Engineer: The target is a YgiT-type zinc finger protein from Sporolactobacillus, possibly just one domain of it: MLLVKQQKVQRHESTCICGEHAEFRYGTRDFFIGTRKITVQNIPHFYCSRCNKAYYDSNLPVDKLLRYAYLNNMDEIDWNNKERYI

The starting design is a 91-residue minibinder: QQILTVTLPTDLEEDRDYVFFPDEPLGGRSFYAIIRYTRPPNGGRNVRRLYVRVYDEDNGDVYDEYEYEYEYEYYEYEEEVILRIPIRLPQ

Folding the sequences together gives this model.
């Protein structure tokens, strides 16, 4: 396997890498940590329907909630309940 | 300059959010990465494009975003992908 391209990308949160507007919504997204799938319900994200990509506001504790779910062997966790966990 | 090393599983699937936490801080700061894989528009069977967004865990800002493109030498064979992501720490 051969690396043929590496480049730094510059864009804003509400704009997809493809150039389209990413729509803000709440919804269910699956995250994969190693072989573990963790489903986060009701997570706020920017979504590009053309690329099926989600982008997350860096000021929201997505990493902390996922780390909690991972460490506690949870396959599902609800963003609306994050105050109970982090 | 520090290097965040990420090893991707061989069963990487398109349009999935893969989250990687480093084992230890880099330069006293914590980073994590969200990685998505997609096929490029050129339709190549042996080409994978990876989009990497690096978050700074301490201040919550998006640190950097990268695009990587890989070409497989053997059509029927896949190997683990090891990404080396440069982390430029402020002075």
């Amino acid at each position: 396997m051969l690396l043929v391209k590496q480049q730094k990308v510059q864009r804003h949160e509400s704009t997809c890498i493809c150039g389209e507007h990413a729509e803000f919504r709440y919804g269910t997204r699956d995250f994969f940590i190693g072989t573990r799938k963790i489903t986060v319900q009701n997570i706020p994200h920017f979504y590009c329907s053309r690329c099926n990509k989600a982008y997350y506001d860096s000021n929201l504790p997505v990493d902390k909630l996922l780390r909690y779910a991972y460490l506690n062997n949870m396959d599902e966790i609800d963003w609306n309940n994050k105050e109970r966990y982090i | 300059q520090q290097i965040l090393t990420v090893t991707l599983p061989t069963d990487l699937e398109e349009d999935r959010d893969y989250v990687f936490f480093p084992d230890e801080p880099l330069g006293g700061r914590s980073f994590y990465a969200i990685i998505r894989y997609t096929r490029p528009p050129n339709g190549g069977r042996n080409v994978r494009r990876l989009y990497v967004r690096v978050y700074d865990e301490d201040n919550g800002d998006v640190y950097d975003e990268y695009e990587y493109e890989y070409e497989y030498e053997y059509y029927e064979y896949e190997e683990e992908v090891i990404l080396r992501i440069p982390i430029r720490l402020p002075q």

How does it sit?

Analyst: Every structure and outcome here is a computational prediction, not an assay result. The binder's second strand pairs with target Phe32 through the backbones of Asp17 and Val19. Its third and fourth strands cover target Lys53, Tyr55 and Tyr56, while its fifth runs along the target's N-terminal stretch. Residues belong to the binder unless I label them as the target's.

Engineer: What does p.Tyr37Met do, in the third strand?

Analyst: It is predicted to be helpful, and this mutant becomes the incumbent. Neither side chain keeps contact with the target. Glu76 replaces Val81 against target Met1, but that hardly explains the gain.

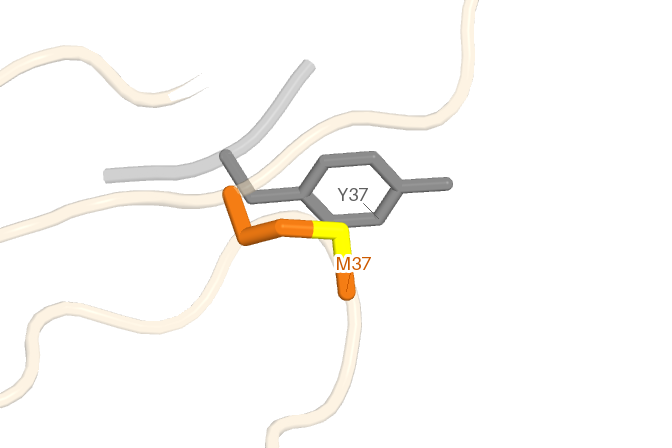
Close-up of p.Tyr37Met, old side chain gray and new orange, with no target residue (blue elsewhere) near enough to draw. These views use one predicted model apiece and draw its polar contacts as dashes; the text goes by what most predictions agree on, which may be fewer bonds.

Engineer: And p.Glu79Tyr, in a loop?

Analyst: That is predicted to be very harmful. Neither residue engages the target, yet Glu67 loses its salt bridge to target Lys5, and Glu69 its backbone bond to target Val4. The effect seems indirect.

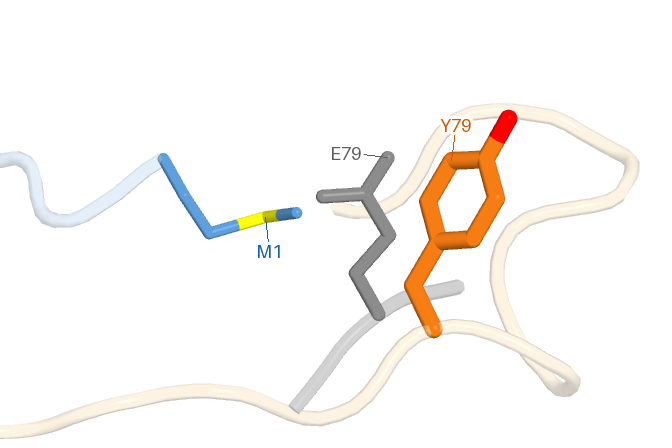
The p.Glu79Tyr site with target Met1.

Engineer: What about p.Pro86Ser, in the sixth strand?

Analyst: It too is predicted to be very harmful. Proline grazes target Gln6, and serine has no lasting partner. Asp17 gains a hydrogen bond to target Tyr56, but Glu67 and Glu69 lose contacts with target Lys5. Proline's rigidity may help position that edge.

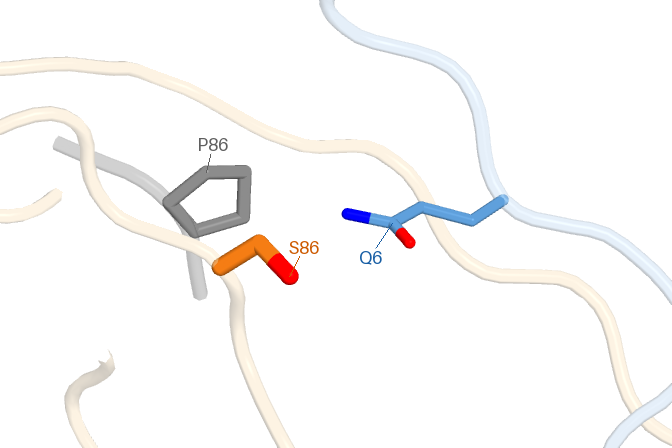
The p.Pro86Ser site with target Gln6.

Engineer: Suppose p.Tyr18Trp comes with p.Glu69Lys.

Analyst: The pair is predicted to be severely harmful, leaving no reliable model of the complex. In the incumbent, Tyr18 rests against target Phe32, and Glu69 pairs with the backbone of target Val4 and Lys5. Extra bulk or a reversed charge could be responsible.

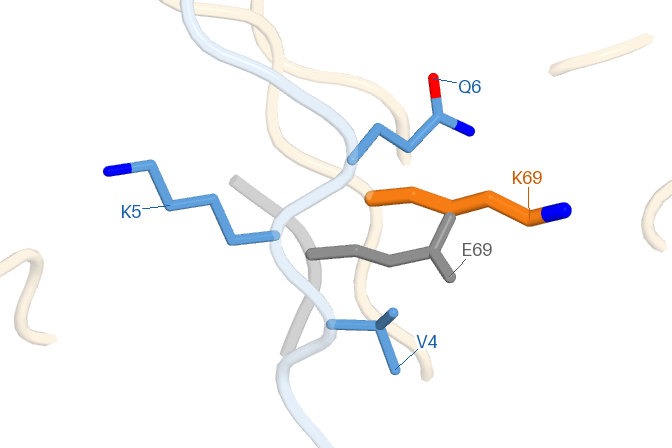
The p.Glu69Lys site with target Val4, Lys5 and Gln6.

Engineer: How does p.Asp17Leu fare with p.Arg88Tyr?

Analyst: Together they are predicted to be strongly harmful. Leu17 keeps the backbone bond to target Phe32 and meets target Phe31, but forfeits the salt bridge to target Arg29. Tyr88 removes a positive charge near target Lys8 and makes no contact. The lost bridge is a plausible cause, though not an isolated one.

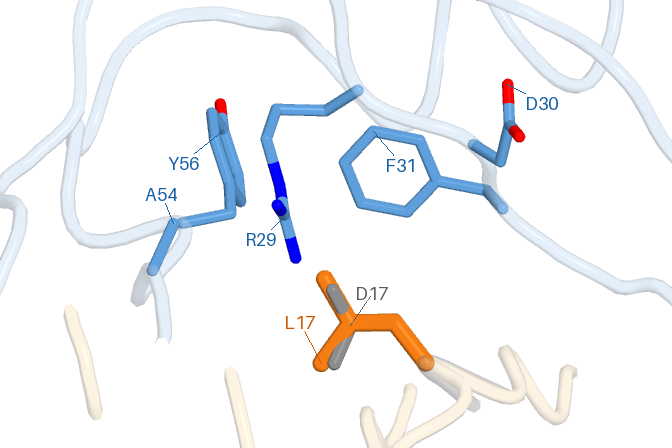
The p.Asp17Leu site with target Arg29, Asp30, Phe31, Ala54 and Tyr56.

Engineer: What happens with p.Glu69Asn alone?

Analyst: It is predicted to be harmful. Glutamate's backbone bonds to target Val4 and Lys5 give way to glancing contact with target Leu3 and Val4, and Glu67 loses its salt bridge. Asparagine is uncharged and less suited to strands, which may loosen the pairing.

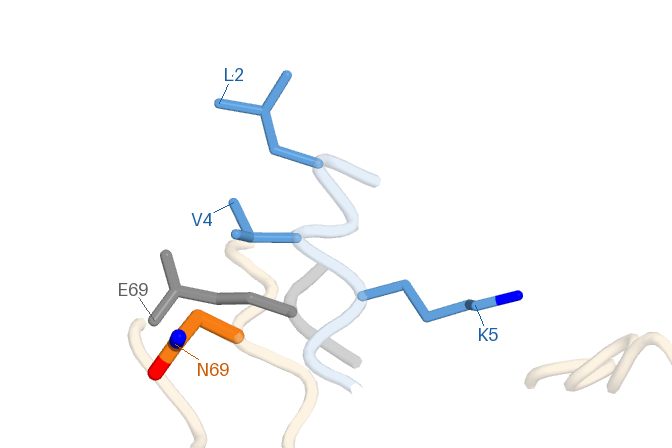
The p.Glu69Asn site with target Leu2, Val4 and Lys5.

Engineer: And p.Arg16Glu, in the loop before the second strand?

Analyst: This charge reversal is predicted to be very harmful. Arginine lies against target Phe32, whereas with glutamate no dependable arrangement emerges. Arginine's flat, positive tip can suit an aromatic ring in a way a carboxylate cannot.

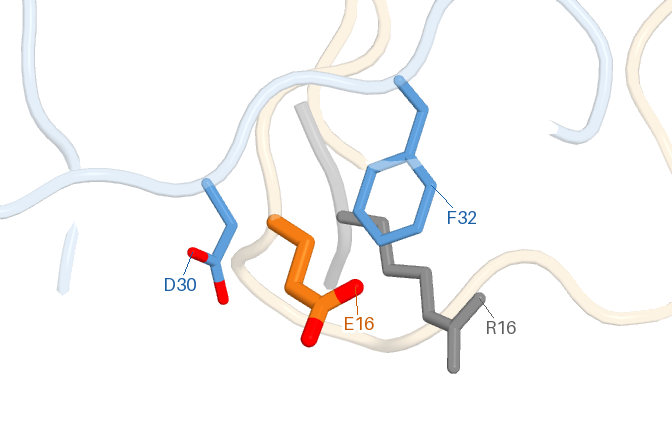
The p.Arg16Glu site with target Asp30 and Phe32.

Engineer: What does the neutral p.Arg16Met do?

Analyst: It is also predicted to be very harmful, and the complex again cannot be modelled with confidence. Since a long, uncharged chain fails too, arginine's charge or shape probably matters beside target Phe32.

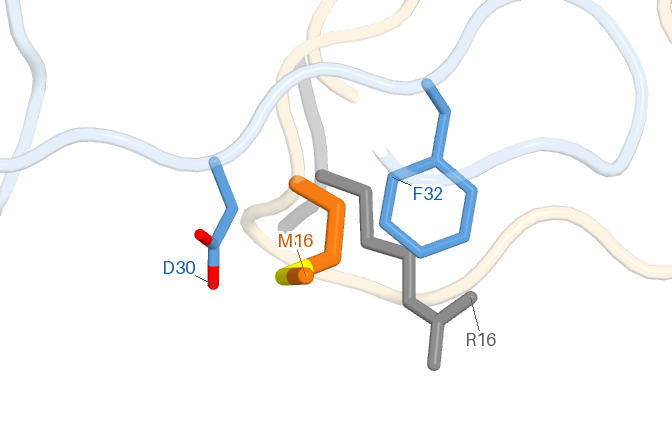
The p.Arg16Met site with target Asp30 and Phe32.

Engineer: How about p.Asp64Tyr, in the fifth strand?

Analyst: The mutation is predicted to be helpful and joins Met37 in the incumbent. Aspartate forms a salt bridge with target Lys8, while tyrosine has no stable partner. The binder repositions, and its fifth strand gives up backbone bonds to target Gln7 and Val9. Arg53 now bonds to the backbone of target Tyr56, and Glu67 trades target Lys5 for target Lys53. The gain probably comes from this new seating.

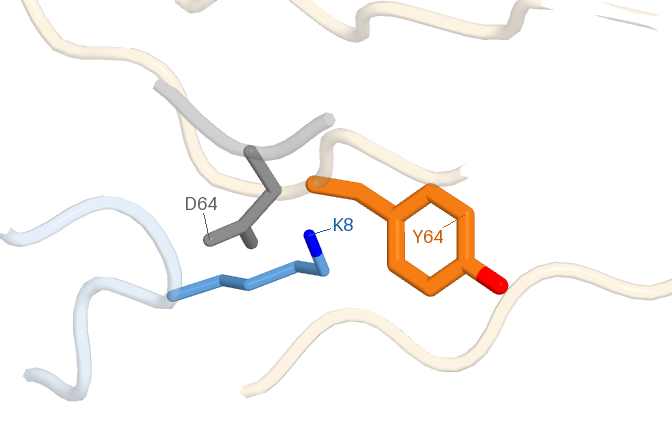
The p.Asp64Tyr site with target Lys8, the earlier binder overlaid on the mutant's pose.

Engineer: What does p.Tyr51Arg do, in the fourth strand?

Analyst: It is predicted to be strongly harmful. Tyrosine nestles against target Ile17 and Lys53, but arginine only brushes target Tyr55. The binder moves, and Arg53 loses its bond to target Tyr56. A positive charge seems a poor substitute for a ring beside an isoleucine and a lysine.

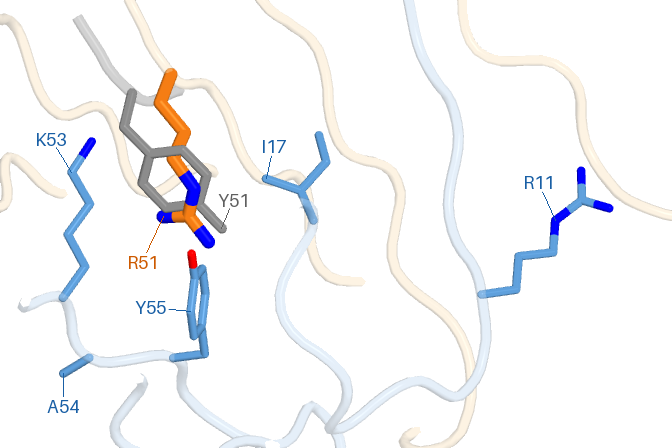
The p.Tyr51Arg site with target Arg11, Ile17, Lys53, Ala54 and Tyr55.

Engineer: And p.Glu57Leu, in the following loop?

Analyst: That mutant is predicted to be very harmful. Glutamate touches target Pro61, Asp63 and Lys64, forming a salt bridge with the lysine. Leucine keeps only target Asp63, and the binder settles differently. The bridge apparently outweighs any repulsion from that aspartate.

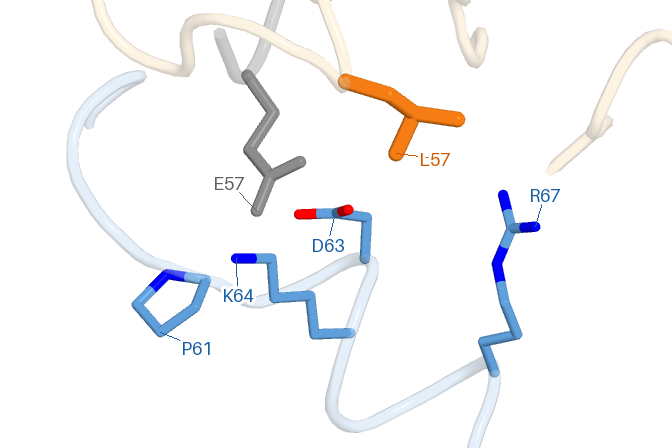
The p.Glu57Leu site with target Pro61, Asp63, Lys64 and Arg67.

Engineer: What about two loop mutations, p.Asp15Glu and p.Arg88Glu?

Analyst: The combination is predicted to be helpful, so both enter the incumbent. Position 15 skims target Asn52 before and after, and position 88 loses a faint contact with target Leu3. As the binder readjusts, Glu57 moves its salt bridge to target Arg67 and gains a backbone hydrogen bond with target Lys64. Gly60 bonds to target Asn59, while Glu67 releases target Lys53. Added negative charge may suit this rather basic surface, but neither mutation can be credited alone.

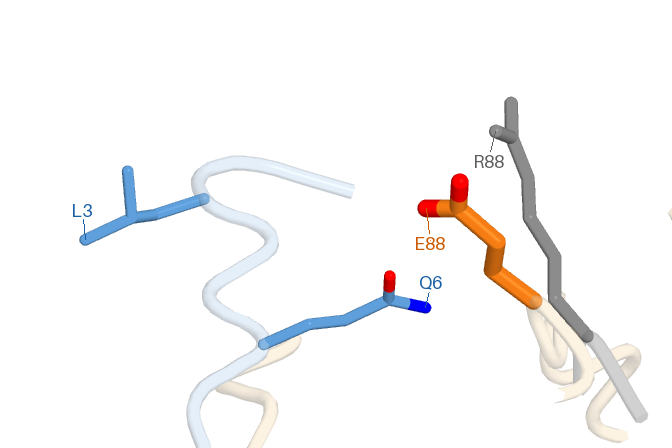
The p.Arg88Glu site with target Leu3 and Gln6.

Engineer: How do p.Arg53Trp and p.Glu69Ile do together?

Analyst: They are predicted to be harmful. Trp53 keeps target Tyr55 and adds target Lys53, but loses arginine's bond to the backbone of target Tyr56. Ile69 pairs with target Leu2 and touches target Val4, where glutamate had only fleeting N-terminal contacts. The fifth strand regains backbone bonds, while Tyr51 leaves target Ile17. The trade looks unfavorable, though the mutations' shares are unknown.

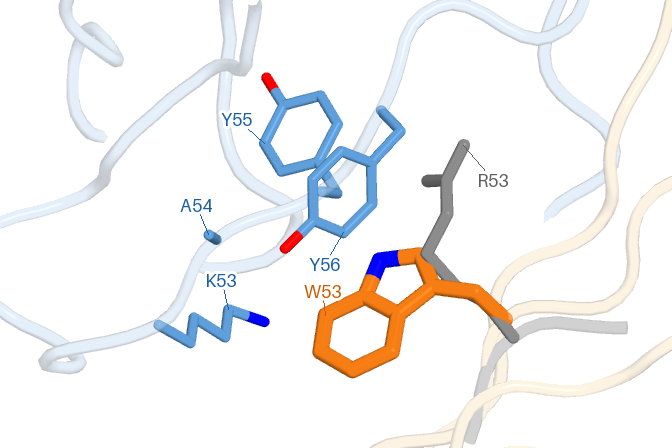
The p.Arg53Trp site with target Lys53, Ala54, Tyr55 and Tyr56.

Engineer: What of p.Tyr51Glu?

Analyst: It is predicted to be harmful. Glutamate forms a salt bridge with target Lys53 but abandons target Ile17, and the bonds from Arg53 to target Tyr56 and Glu57 to target Lys64 disappear. With either charge faring poorly here, the ring's broad surface is probably what counts.

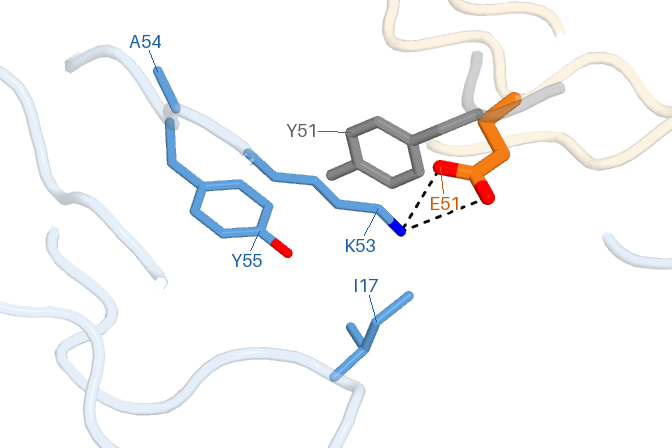
The p.Tyr51Glu site with target Ile17, Lys53, Ala54 and Tyr55.

Engineer: And p.Arg53Glu?

Analyst: This one is predicted to be harmful as well. Glutamate gains salt bridges with target Arg11 and Lys53 but loses the contacts with target Tyr55 and Tyr56, and Tyr51 again leaves target Ile17. Both replacements lack arginine's bond to the target backbone, suggesting that it helps seat the sheet.

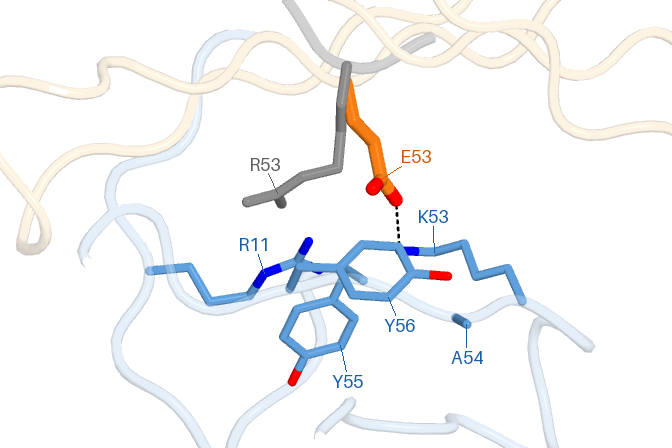
The p.Arg53Glu site with target Arg11, Lys53, Ala54, Tyr55 and Tyr56.

Engineer: What does p.Asp61Ala do, in the loop before the fifth strand?

Analyst: It is predicted to be harmful. Aspartate grazes target Asn59, and alanine grazes target Ser58 as well. Arg53 ends up near the like charge of target Arg11, but these small differences offer no clear explanation.

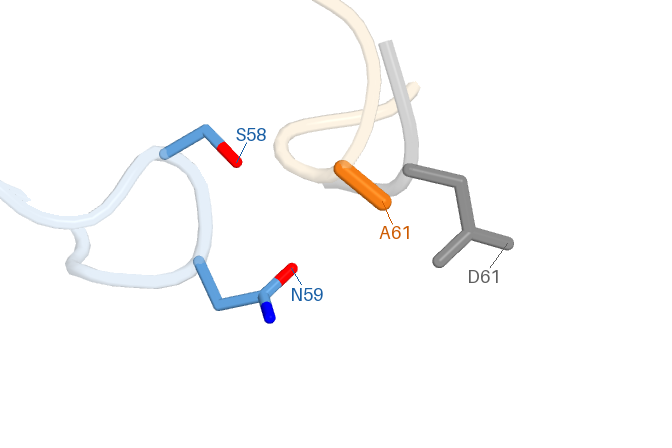
The p.Asp61Ala site with target Ser58 and Asn59, the earlier binder overlaid on the mutant's pose.

Engineer: Suppose p.Tyr18Phe accompanies p.Glu67Lys.

Analyst: That pair is predicted to be severely harmful, with no trustworthy placement of the binder. In the incumbent, Tyr18 meets target Phe32 and Glu67 meets target Ile17. Reversing a charge near target Lys53 is chemically more drastic than removing a hydroxyl, but both mutants altered at Tyr18 fail, so either change could matter.

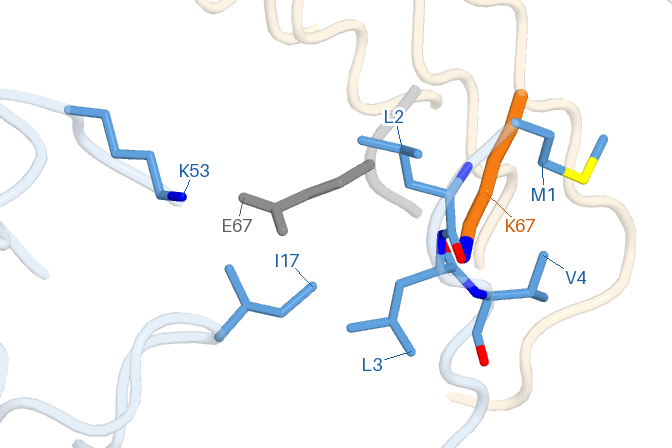
The p.Glu67Lys site overlaid on the earlier pose, with target Met1, Leu2, Leu3, Val4, Ile17 and Lys53.

Engineer: And p.Tyr55Ala with p.Tyr68Thr?

Analyst: These are predicted to be very harmful, and the binder's position becomes uncertain. Tyr55 bonds to the backbone of target Tyr56 and lies against that residue and target Ser58, whereas Tyr68 has no regular partner. Removing the Tyr55 ring is the likelier cause, although Tyr68 could support the fold.

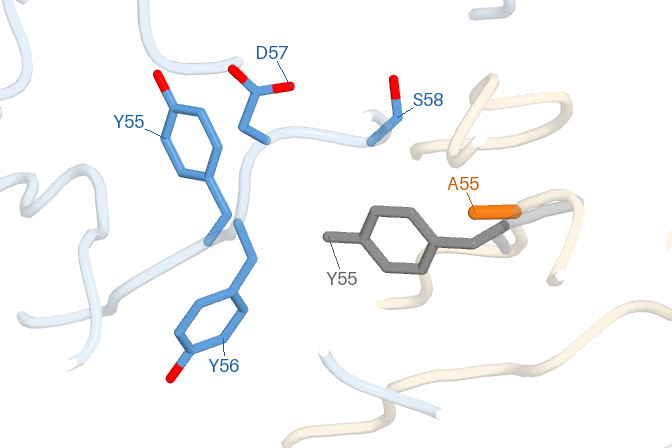
The p.Tyr55Ala site overlaid on the earlier pose, with target Tyr55, Tyr56, Asp57 and Ser58.

Engineer: Which design comes out best?

Analyst: The one carrying p.Asp15Glu, p.Tyr37Met, p.Asp64Tyr and p.Arg88Glu: QQILTVTLPTDLEEERDYVFFPDEPLGGRSFYAIIRMTRPPNGGRNVRRLYVRVYDEDNGDVYYEYEYEYEYEYYEYEEEVILRIPIELPQ

It is predicted to be far better than the start, with a confidently modelled interface. None of its new side chains holds the target firmly, so they probably act through the binder's shape, charge or seating.

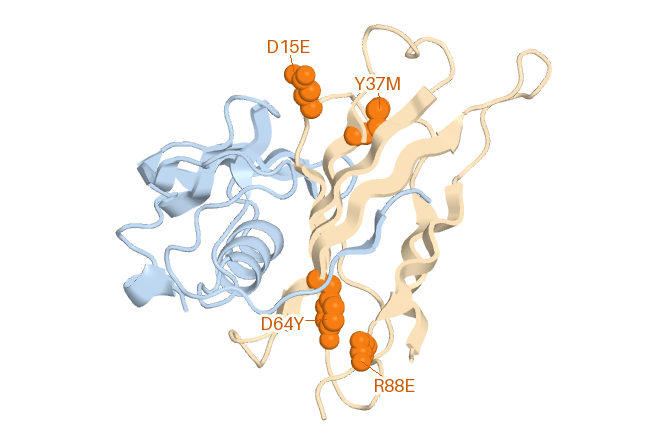
The whole final complex, target pale blue and binder pale orange, with side chains that differ from the start as orange spheres.

Engineer: So what does this target want from a binder?

Analyst: The predictions favor a strand paired with target Phe32, flanked by arginine at 16. That strand carries an acid at 17 for target Arg29, tyrosine at 18 for target Phe32, and a hydrophobic residue at 19 for target Phe31 and Leu66. They also favor tyrosine at 51 against target Ile17 and Lys53, arginine at 53 and tyrosine at 55 bonding to the backbone of target Tyr56, and glutamate at 57 for target Lys64 or Arg67. The evidence at 17, 18 and 55 comes only from paired mutations, and at 19 only from contacts.

They disfavor replacing Arg16, or trading the contacts of Tyr51 and Arg53 for new salt bridges. Lysine at 67 or 69 is suspect, and Asp61, Glu79 and Pro86 are best kept despite having little or no contact. Pairing with the target's N-terminal stretch appears dispensable once the binder is seated around target Tyr56.